Substitutions in a nanobody designed against a MarR family regulator

The target was a MarR family winged helix-turn-helix transcriptional regulator from Actinomycetes, and the binder was a nanobody (VHH).

Target sequence: MTQLHVMRARQLFRDLGLHPGHELLMMYLWDTGPRRQSDLAAAFDTDSASMTRTVQRLERAGFVRRRPDPSDGRATLVETTPAGMALRGQVEKLWADLEDVTTGDMTQDERRVLLHGLERVEDNLAARQRPDPASAD

Starting nanobody sequence: QVQLQESGGGLVQAGGSLRLSCAASGTLDSDSVMGWYRQAPGKEREFVATISTGGSAAYADSVKGRFTISRDNAKNTVYLQMNSLKPEDTAVYYCAVLNFYGRARWYWGQGTQVTVSS

Backbone model:
Amino acid sequence: MTQLHVMRARQLFRDLGLHPGHELLMMYLWDTGPRRQSDLAAAFDTDSASMTRTVQRLERAGFVRRRPDPSDGRATLVETTPAGMALRGQVEKLWADLEDVTTGDMTQDERRVLLHGLERVEDNLAARQRPDPASAD
Amino acid sequence: QVQLQESGGGLVQAGGSLRLSCAASGTLDSDSVMGWYRQAPGKEREFVATISTGGSAAYADSVKGRFTISRDNAKNTVYLQMNSLKPEDTAVYYCAVLNFYGRARWYWGQGTQVTVSS
């Protein structure tokens, strides 16, 4: 499930010409709501200058905006825009697209099994994209 | 491919009003977002307002309460009603559409000049 959401988000960001990995920041904001820029830097284990550049790129692309934190005017809150929420909608349509593609009267249990199988396929593909760490031959 | 045609810019005195229109040709996804951005000389392009197909709108703080965005989904047209205009609103205003039909992409209009004289 989470891997399918990441795959779709990566595809969307690739289509929009954005840096790989920025999808994870957007997904984090979708789940948490507005967050201080310093909290984002901590959550992603990066320095403040790097997070500032990432946020600026997303803001120029129209997916986030920054505003002063009302509880501390020195802090900056980062939040999604309607365009950023539209990206969430596209990622979440994976479930609706699966229902449309599978057409017919699948039960909830059958859909659960299918989605579990797709997660395993995604896991297998992700493992192939990484160098095999243990095998020399 | 989406093509955007803007209209409604011009010169207006401070305190005045203008209404911008932008018609999109081509196929828009039902999740598309339309909006307006602006760029003043020597500054980066900045967000002004966006509106979803469902009518959810967001505004930059500097225009909230003075500008109203609306959208006619049947005509694929977005409007920006700009009231109580100030000299600092002077900029080129760009219509923008985030579309998801095919691949996700921002489309931009040619821009229309808005000049607010003091």
């Amino acid at each position: 499930m989470t891997q399918l959401h990441v795959m779709r988000a990566r595809q969307l960001f690739r289509d929009l010409g954005l840096h790989p990995g920025h999808e994870l920041l957007m997904m984090y904001l979708w789940d948490t709501g507005p967050r201080r820029q310093s909290d984002l830097a901590a959550a992603f284990d990066t320095d403040s200058a790097s997070m500032t550049r990432t946020v600026q790129r997303l803001e120029r692309a129209g997916f986030v905006r920054r505003r002063p934190d009302p509880s501390d005017g020195r802090a900056t809150l980062v939040e999604t825009t309607p365009a950023g929420m539209a990206l969430r909608g596209q990622v979440e349509k994976l479930w609706a697209d699966l229902e449309d593609v599978t057409t017919g009267d699948m039960t909830q249990d059958e859909r659960r099994v299918l989605l579990h199988g797709l997660e395993r396929v995604e896991d297998n593909l992700a493992a192939r994209q990484r160098p095999d760490p243990a095998s020399a031959d | 491919q989406v093509q955007l045609q803007e209209s409604g810019g011009g010169l207006v005195q401070a305190g005045g009003s203008l209404r911008l229109s932008c018609a999109a040709s081509g196929t828009l996804d039902s999740d598309s977002v339309m909006g307006w951005y602006r760029q003043a000389p020597g500054k980066e392009r900045e967000f002004v307002a966006t509106i979803s197909t469902g009518g959810s709108a967001a505004y930059a703080d500097s225009v909230k309460g003075r500008f109203t965005i609306s959208r006619d989904n049947a005509k694929n047209t977005v409007y920006l009603q700009m009231n109580s205009l100030k000299p600092e609103d002077t900029a080129v205003y760009y219509c923008a559409v985030l579309n998801f039909y095919g691949r996700a992409r921002w489309y931009w209009g040619q821009g229309t000049q808005v000049t607010v004289s003091s």

The starting site on the target comprised the helical stretch from Pro82 to Lys93, Asp15 and Leu16 on another helix, and the segment from Ala61 to Arg65. All structures and binding changes described here were predicted by computation, not observed in experiments. Nanobody numbering is sequential along the chain. Each mutant was made from, and compared with, the best design so far, called the parent.

Mutant 1. Nanobody Phe100 was changed to Leu and Arg105 to Lys, both in CDR3. Phe100 had rested against target Ala86, Leu87 and Gln90, while Arg105 had only grazed Leu16. The variant showed far poorer predicted binding. It could not be placed reliably on the target, and the substitutions' separate effects were not resolved.

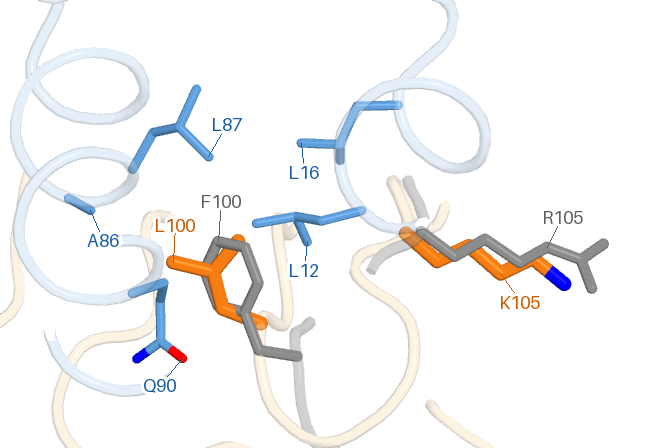
Phe100 to Leu and Arg105 to Lys near target Leu16, Ala86, Leu87 and Gln90, with old side chains gray, new ones orange and target residues blue. In every panel, a dashed line is a polar contact in that particular model; a bond that most other predictions lack is treated as absent in the text.

Mutant 2. Phe100 was changed to Leu alone, replacing the ring that met target Ala86, Leu87 and Gln90. As a result, much of the predicted affinity was lost, and no dependable pose emerged. Leucine is also hydrophobic, so this patch probably needed the size or flat face of the ring.

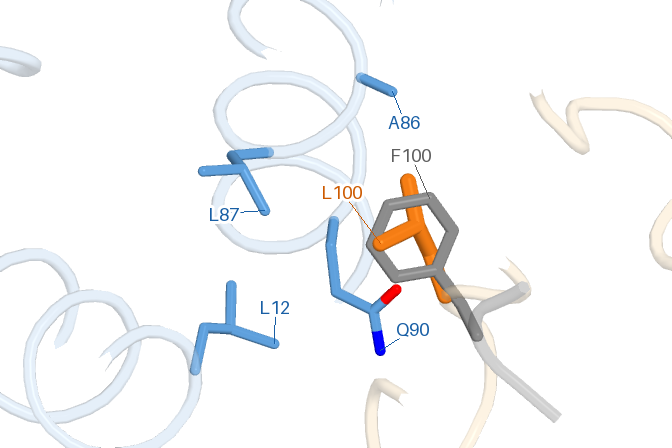
Phe100 to Leu near target Ala86, Leu87 and Gln90.

Mutant 3. Leu98 in CDR3, which had contacted target Ala83, was changed to Pro. The computed call was far worse, with the binding mode uncertain. Proline has less reach and restricts the backbone, so it may have removed a nonpolar contact and distorted the loop.

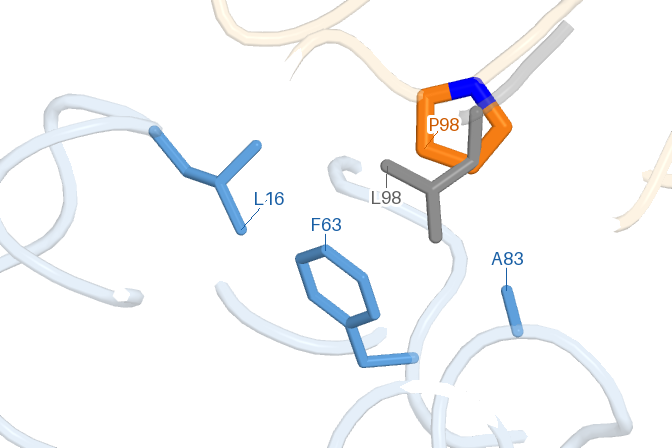
Leu98 to Pro, laid onto the parent's pose, near target Leu16, Phe63 and Ala83.

Mutant 4. Val33 in CDR1 was changed to Thr and Arg103 in CDR3 to Gln. Val33 had touched target Pro82 and Ala83, and Arg103 had lain against Asp15. The variant showed poorer predicted binding and had no well-defined pose. Either a new hydroxyl at a nonpolar contact or the loss of positive charge beside Asp15 could have been responsible.

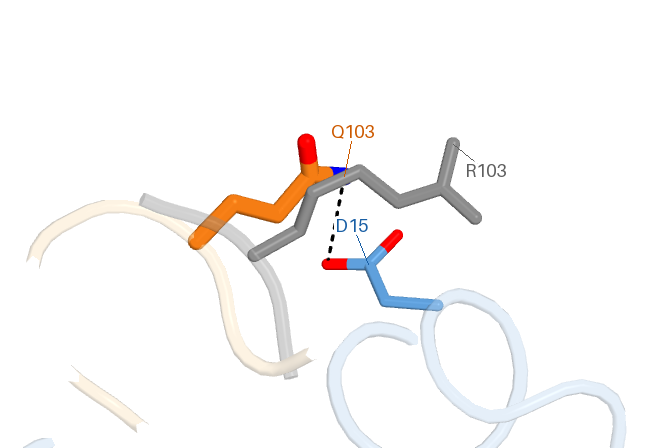
Arg103 to Gln near target Asp15.

Mutant 5. Asp31 in CDR1, which had formed a hydrogen bond to target Gln90 and a salt bridge with Lys93, was changed to Met. Predicted affinity was essentially neither gained nor lost, and the parent was kept. Met31 lay along Gly89, Gln90 and Lys93, while nanobody Asp29 took up a hydrogen bond to Gln90. These contacts plausibly compensated for those removed.

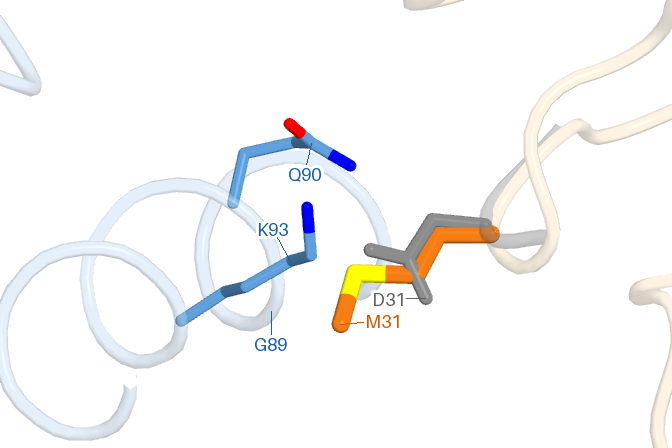
Asp31 to Met near target Gly89, Gln90 and Lys93, with the parent laid onto the new pose.

Mutant 6. Asp31 was changed to Asn and Thr50 in CDR2 to Arg. Asp31 had engaged target Gln90 and Lys93, and Thr50 had sat against Pro82. The computed call was far worse, and the complex could not be modelled with confidence. Since Asp31 had proved replaceable by Met, crowding by the long, charged arginine was the likelier cause, although it was not tested alone.

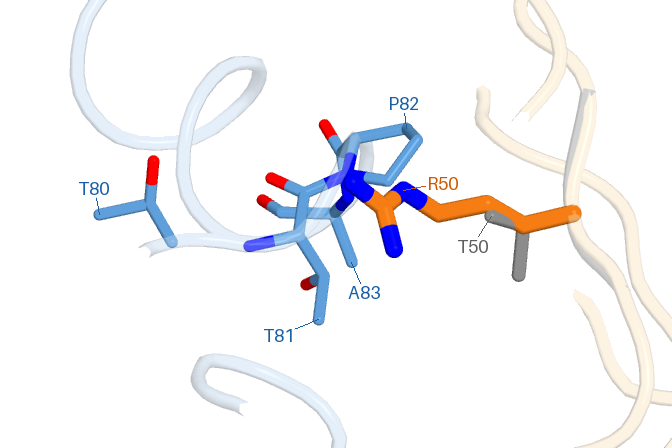
Thr50 to Arg, laid onto the parent's pose, near target Thr80, Thr81, Pro82 and Ala83.

Mutant 7. Thr50, the neighbor of target Pro82, was changed to Tyr. This variant showed poorer predicted binding, without a reliable placement. Together with the arginine mutant, it suggested that position 50 had little room for a large side chain.

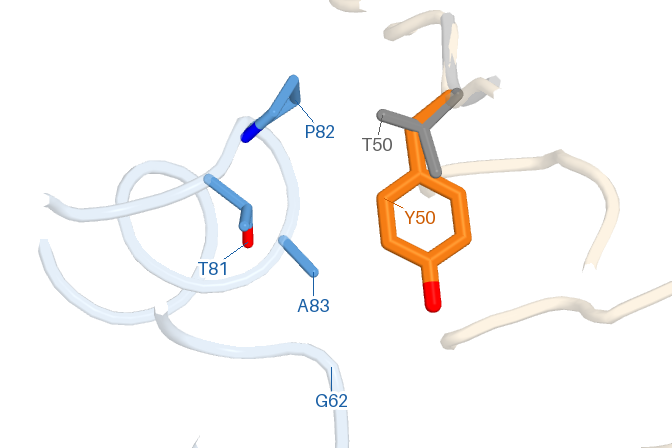
Thr50 to Tyr near target Gly62, Thr81, Pro82 and Ala83.

Mutant 8. Leu98, in contact with target Ala83, was changed to Met. As a result, predicted affinity was lost and the pose became uncertain. Methionine is nonpolar but unbranched and flexible. Its outcome, like that of proline, suggested that leucine's particular shape mattered.

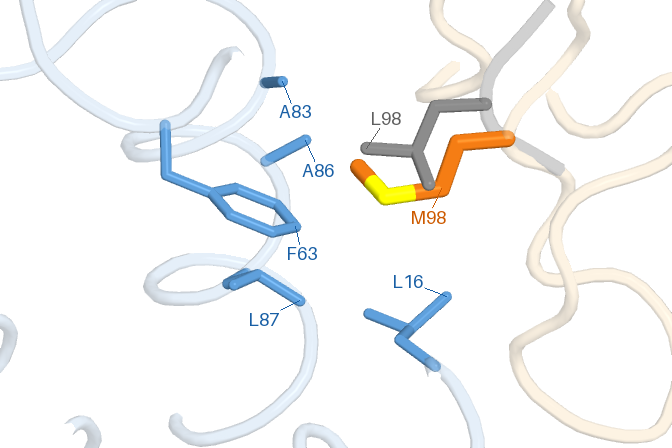
Leu98 to Met near target Leu16, Phe63, Ala83, Ala86 and Leu87.

Mutant 9. Asp29 in CDR1, which had only brushed target Gln90 and Lys93, was changed to Tyr. The computed call was no appreciable difference, and the parent was retained. Tyr29 made no lasting contact, although the backbone of nanobody Ala104 gained a hydrogen bond to target Asp15. Position 29 appeared to be peripheral.

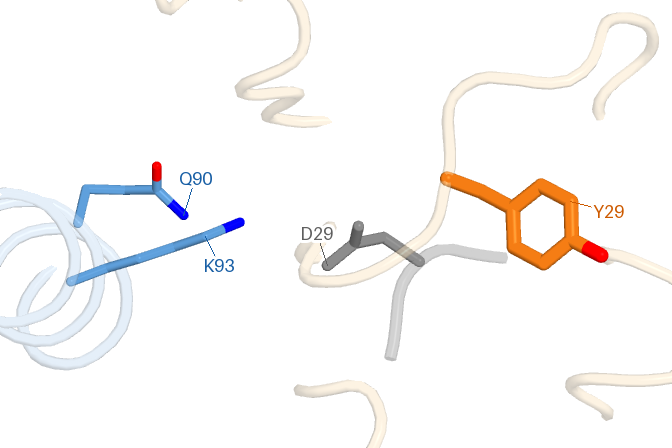
Asp29 to Tyr near target Gln90 and Lys93.

Mutant 10. Trp106 in CDR3 was changed to Met. The tryptophan had donated a hydrogen bond to the backbone of target Ala61 and contacted Phe63 and Ala83. The variant showed better predicted binding and became the parent. Met106 only skimmed Leu16, so its contacts did not explain the gain. Removing the bulky ring may have let the surrounding interface settle more favorably.

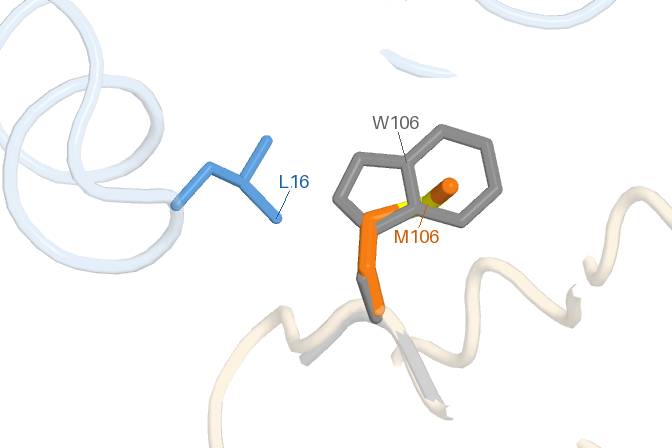
Trp106 to Met near target Leu16, with the previous parent laid onto the new pose.

Mutant 11. Asp31 was changed to Leu and Met106 back to Trp. In the parent, Asp31 had hydrogen-bonded to target Gln90, and Met106 had lightly touched Leu16. With this pair, predicted affinity was lost, and the parent stood. Leu31 met Gly89 and Gln90, nanobody Asp29 bonded to Gln90, and Trp106 returned to Phe63 and Ala83. Reversing the previous gain could account for the decline, but the effect of Leu31 was not isolated.

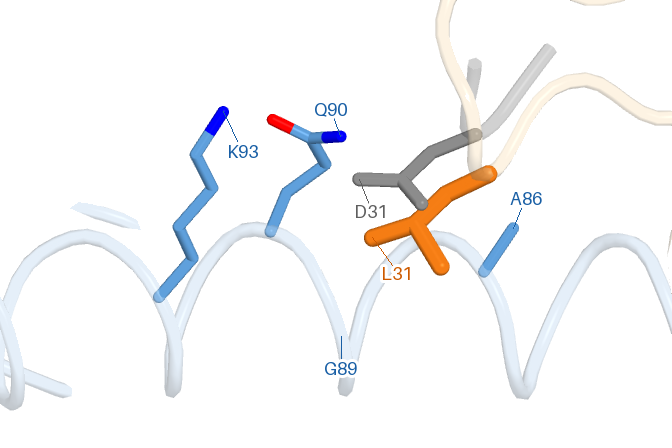
Asp31 to Leu near target Ala86, Gly89, Gln90 and Lys93.

Mutant 12. Ser30 in CDR1, which had no consistent contact with the target, was changed to Glu. The computed call was about the same, and the substitution was not kept. Glu30 made only marginal contact with target Lys93. Opposite charges meeting loosely at an exposed edge probably contributed little.

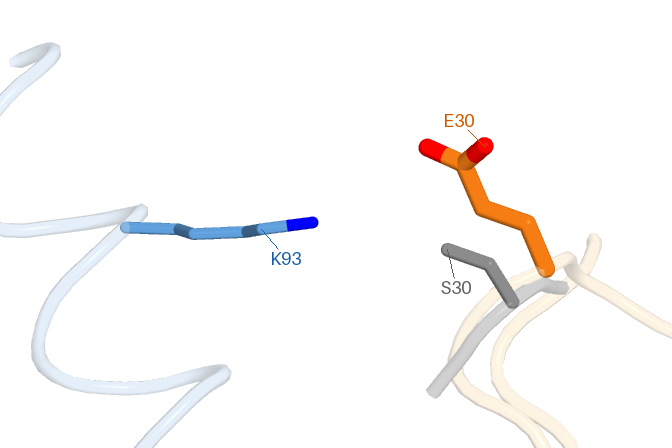
Ser30 to Glu near target Lys93.

Mutant 13. Phe100 was changed to Tyr and Arg105 to Leu. Phe100 had covered target Ala86, Leu87 and Gln90, and Arg105 had grazed Leu16 and Ser135. The variant showed far poorer predicted binding, and no trustworthy pose was found. The added hydroxyl may have suited the largely nonpolar patch poorly, but losing the arginine could also have contributed.

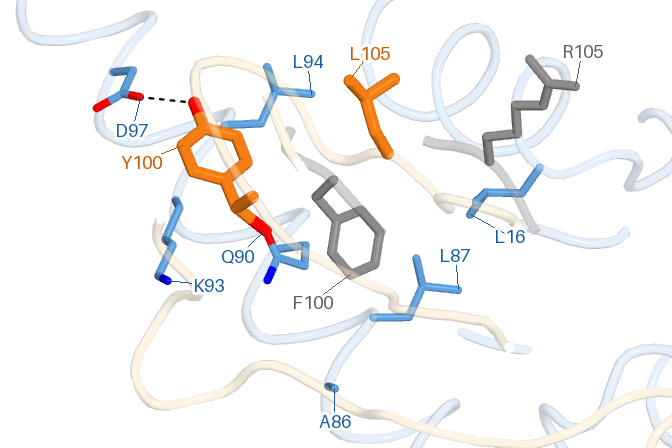
Phe100 to Tyr and Arg105 to Leu near target Leu16, Ala86, Leu87, Gln90 and Lys93.

Mutant 14. Ser52 in CDR2, in slight contact with target Pro82, was changed to Asp. As a result, predicted affinity was gained, and this mutant became the parent. Asp52 itself held no stable contact, but the pose shifted. Nanobody Arg45 gained a hydrogen bond to the backbone of target Arg60, while nanobody Val33 lost contact with Ala83. Framework Glu44 came against target Glu59, bringing like charges together. These mixed changes did not clearly explain the gain.

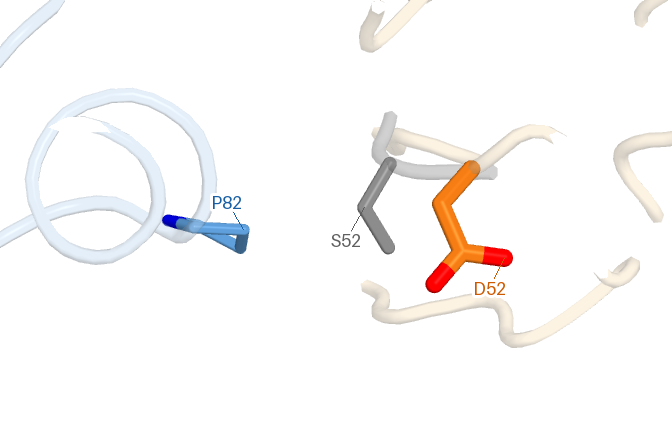
Ser52 to Asp near target Pro82.

Mutant 15. Thr50 was changed to Asn and Tyr59 to Asp, both in CDR2. Thr50 had rested on target Pro82, while Tyr59 had no persistent contact in this parent. The computed call was better, and both substitutions were kept. Asn50 formed a hydrogen bond to the backbone of target Gly62, and Asp59 a salt bridge with Arg65.

The pose shifted again: nanobody Val33 contacted Pro82 and Ala83, Tyr37 moved its hydrogen bond from the backbone of Gly62 to that of Ala61, and Glu44 left Glu59. A compact amide probably fitted where Arg and Tyr had not, and the new charge pair and relieved repulsion may also have helped. Neither substitution could be credited alone.

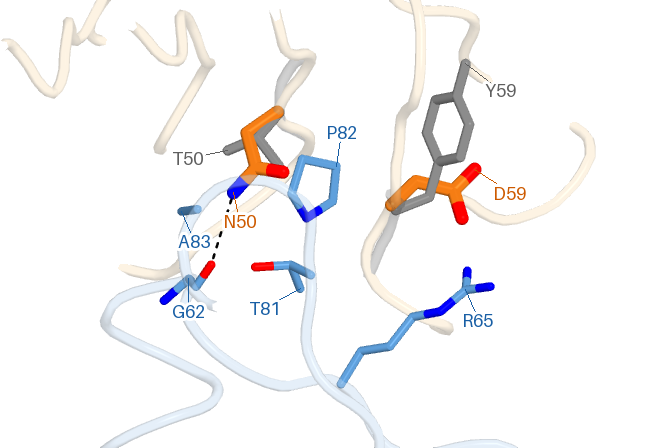
Thr50 to Asn and Tyr59 to Asp near target Gly62, Arg65, Thr81, Pro82 and Ala83, with the previous parent laid onto the new pose.

Mutant 15 was the best design overall, carrying Thr50 to Asn, Ser52 to Asp, Tyr59 to Asp and Trp106 to Met. Its predicted binding was far better than that of the starting nanobody, and its interface was modelled with confidence.

Final nanobody sequence: QVQLQESGGGLVQAGGSLRLSCAASGTLDSDSVMGWYRQAPGKEREFVANIDTGGSAADADSVKGRFTISRDNAKNTVYLQMNSLKPEDTAVYYCAVLNFYGRARMYWGQGTQVTVSS

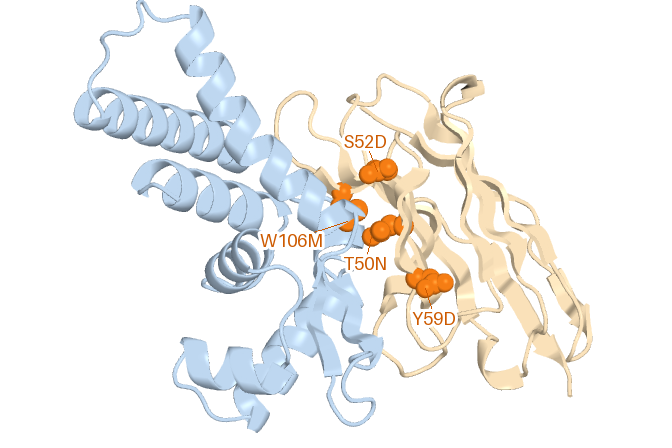
The final complex, with the target pale blue, the nanobody pale orange and side chains differing from the start shown as orange spheres.

Overall, the predictions favored a closely fitted nonpolar center. This comprised nanobody Phe100 against target Ala86, Leu87 and Gln90, Leu98 against Leu16 and Ala83, and Val33 against Pro82 and Ala83. The target segment from Arg60 to Gly62 offered backbone hydrogen bonds, taken up by nanobody Phe47, Tyr37 and Asn50.

Around this center, the favored design matched charges: nanobody Asp59 with target Arg65, Glu44 with Arg60, Arg103 with Asp15, Arg105 with Asp132, and Arg45 with Asp137. None of these pairs was tested in isolation. Asp was preferred to Ser at nanobody position 52, finally resting against target Pro82, and Met to Trp at 106. Single substitutions at positions 29 to 31 made little difference.

The predictions argued against replacing the Phe100 ring, altering the shape of Leu98, placing a large side chain at position 50, or restoring Trp106 for the sake of its more extensive contacts.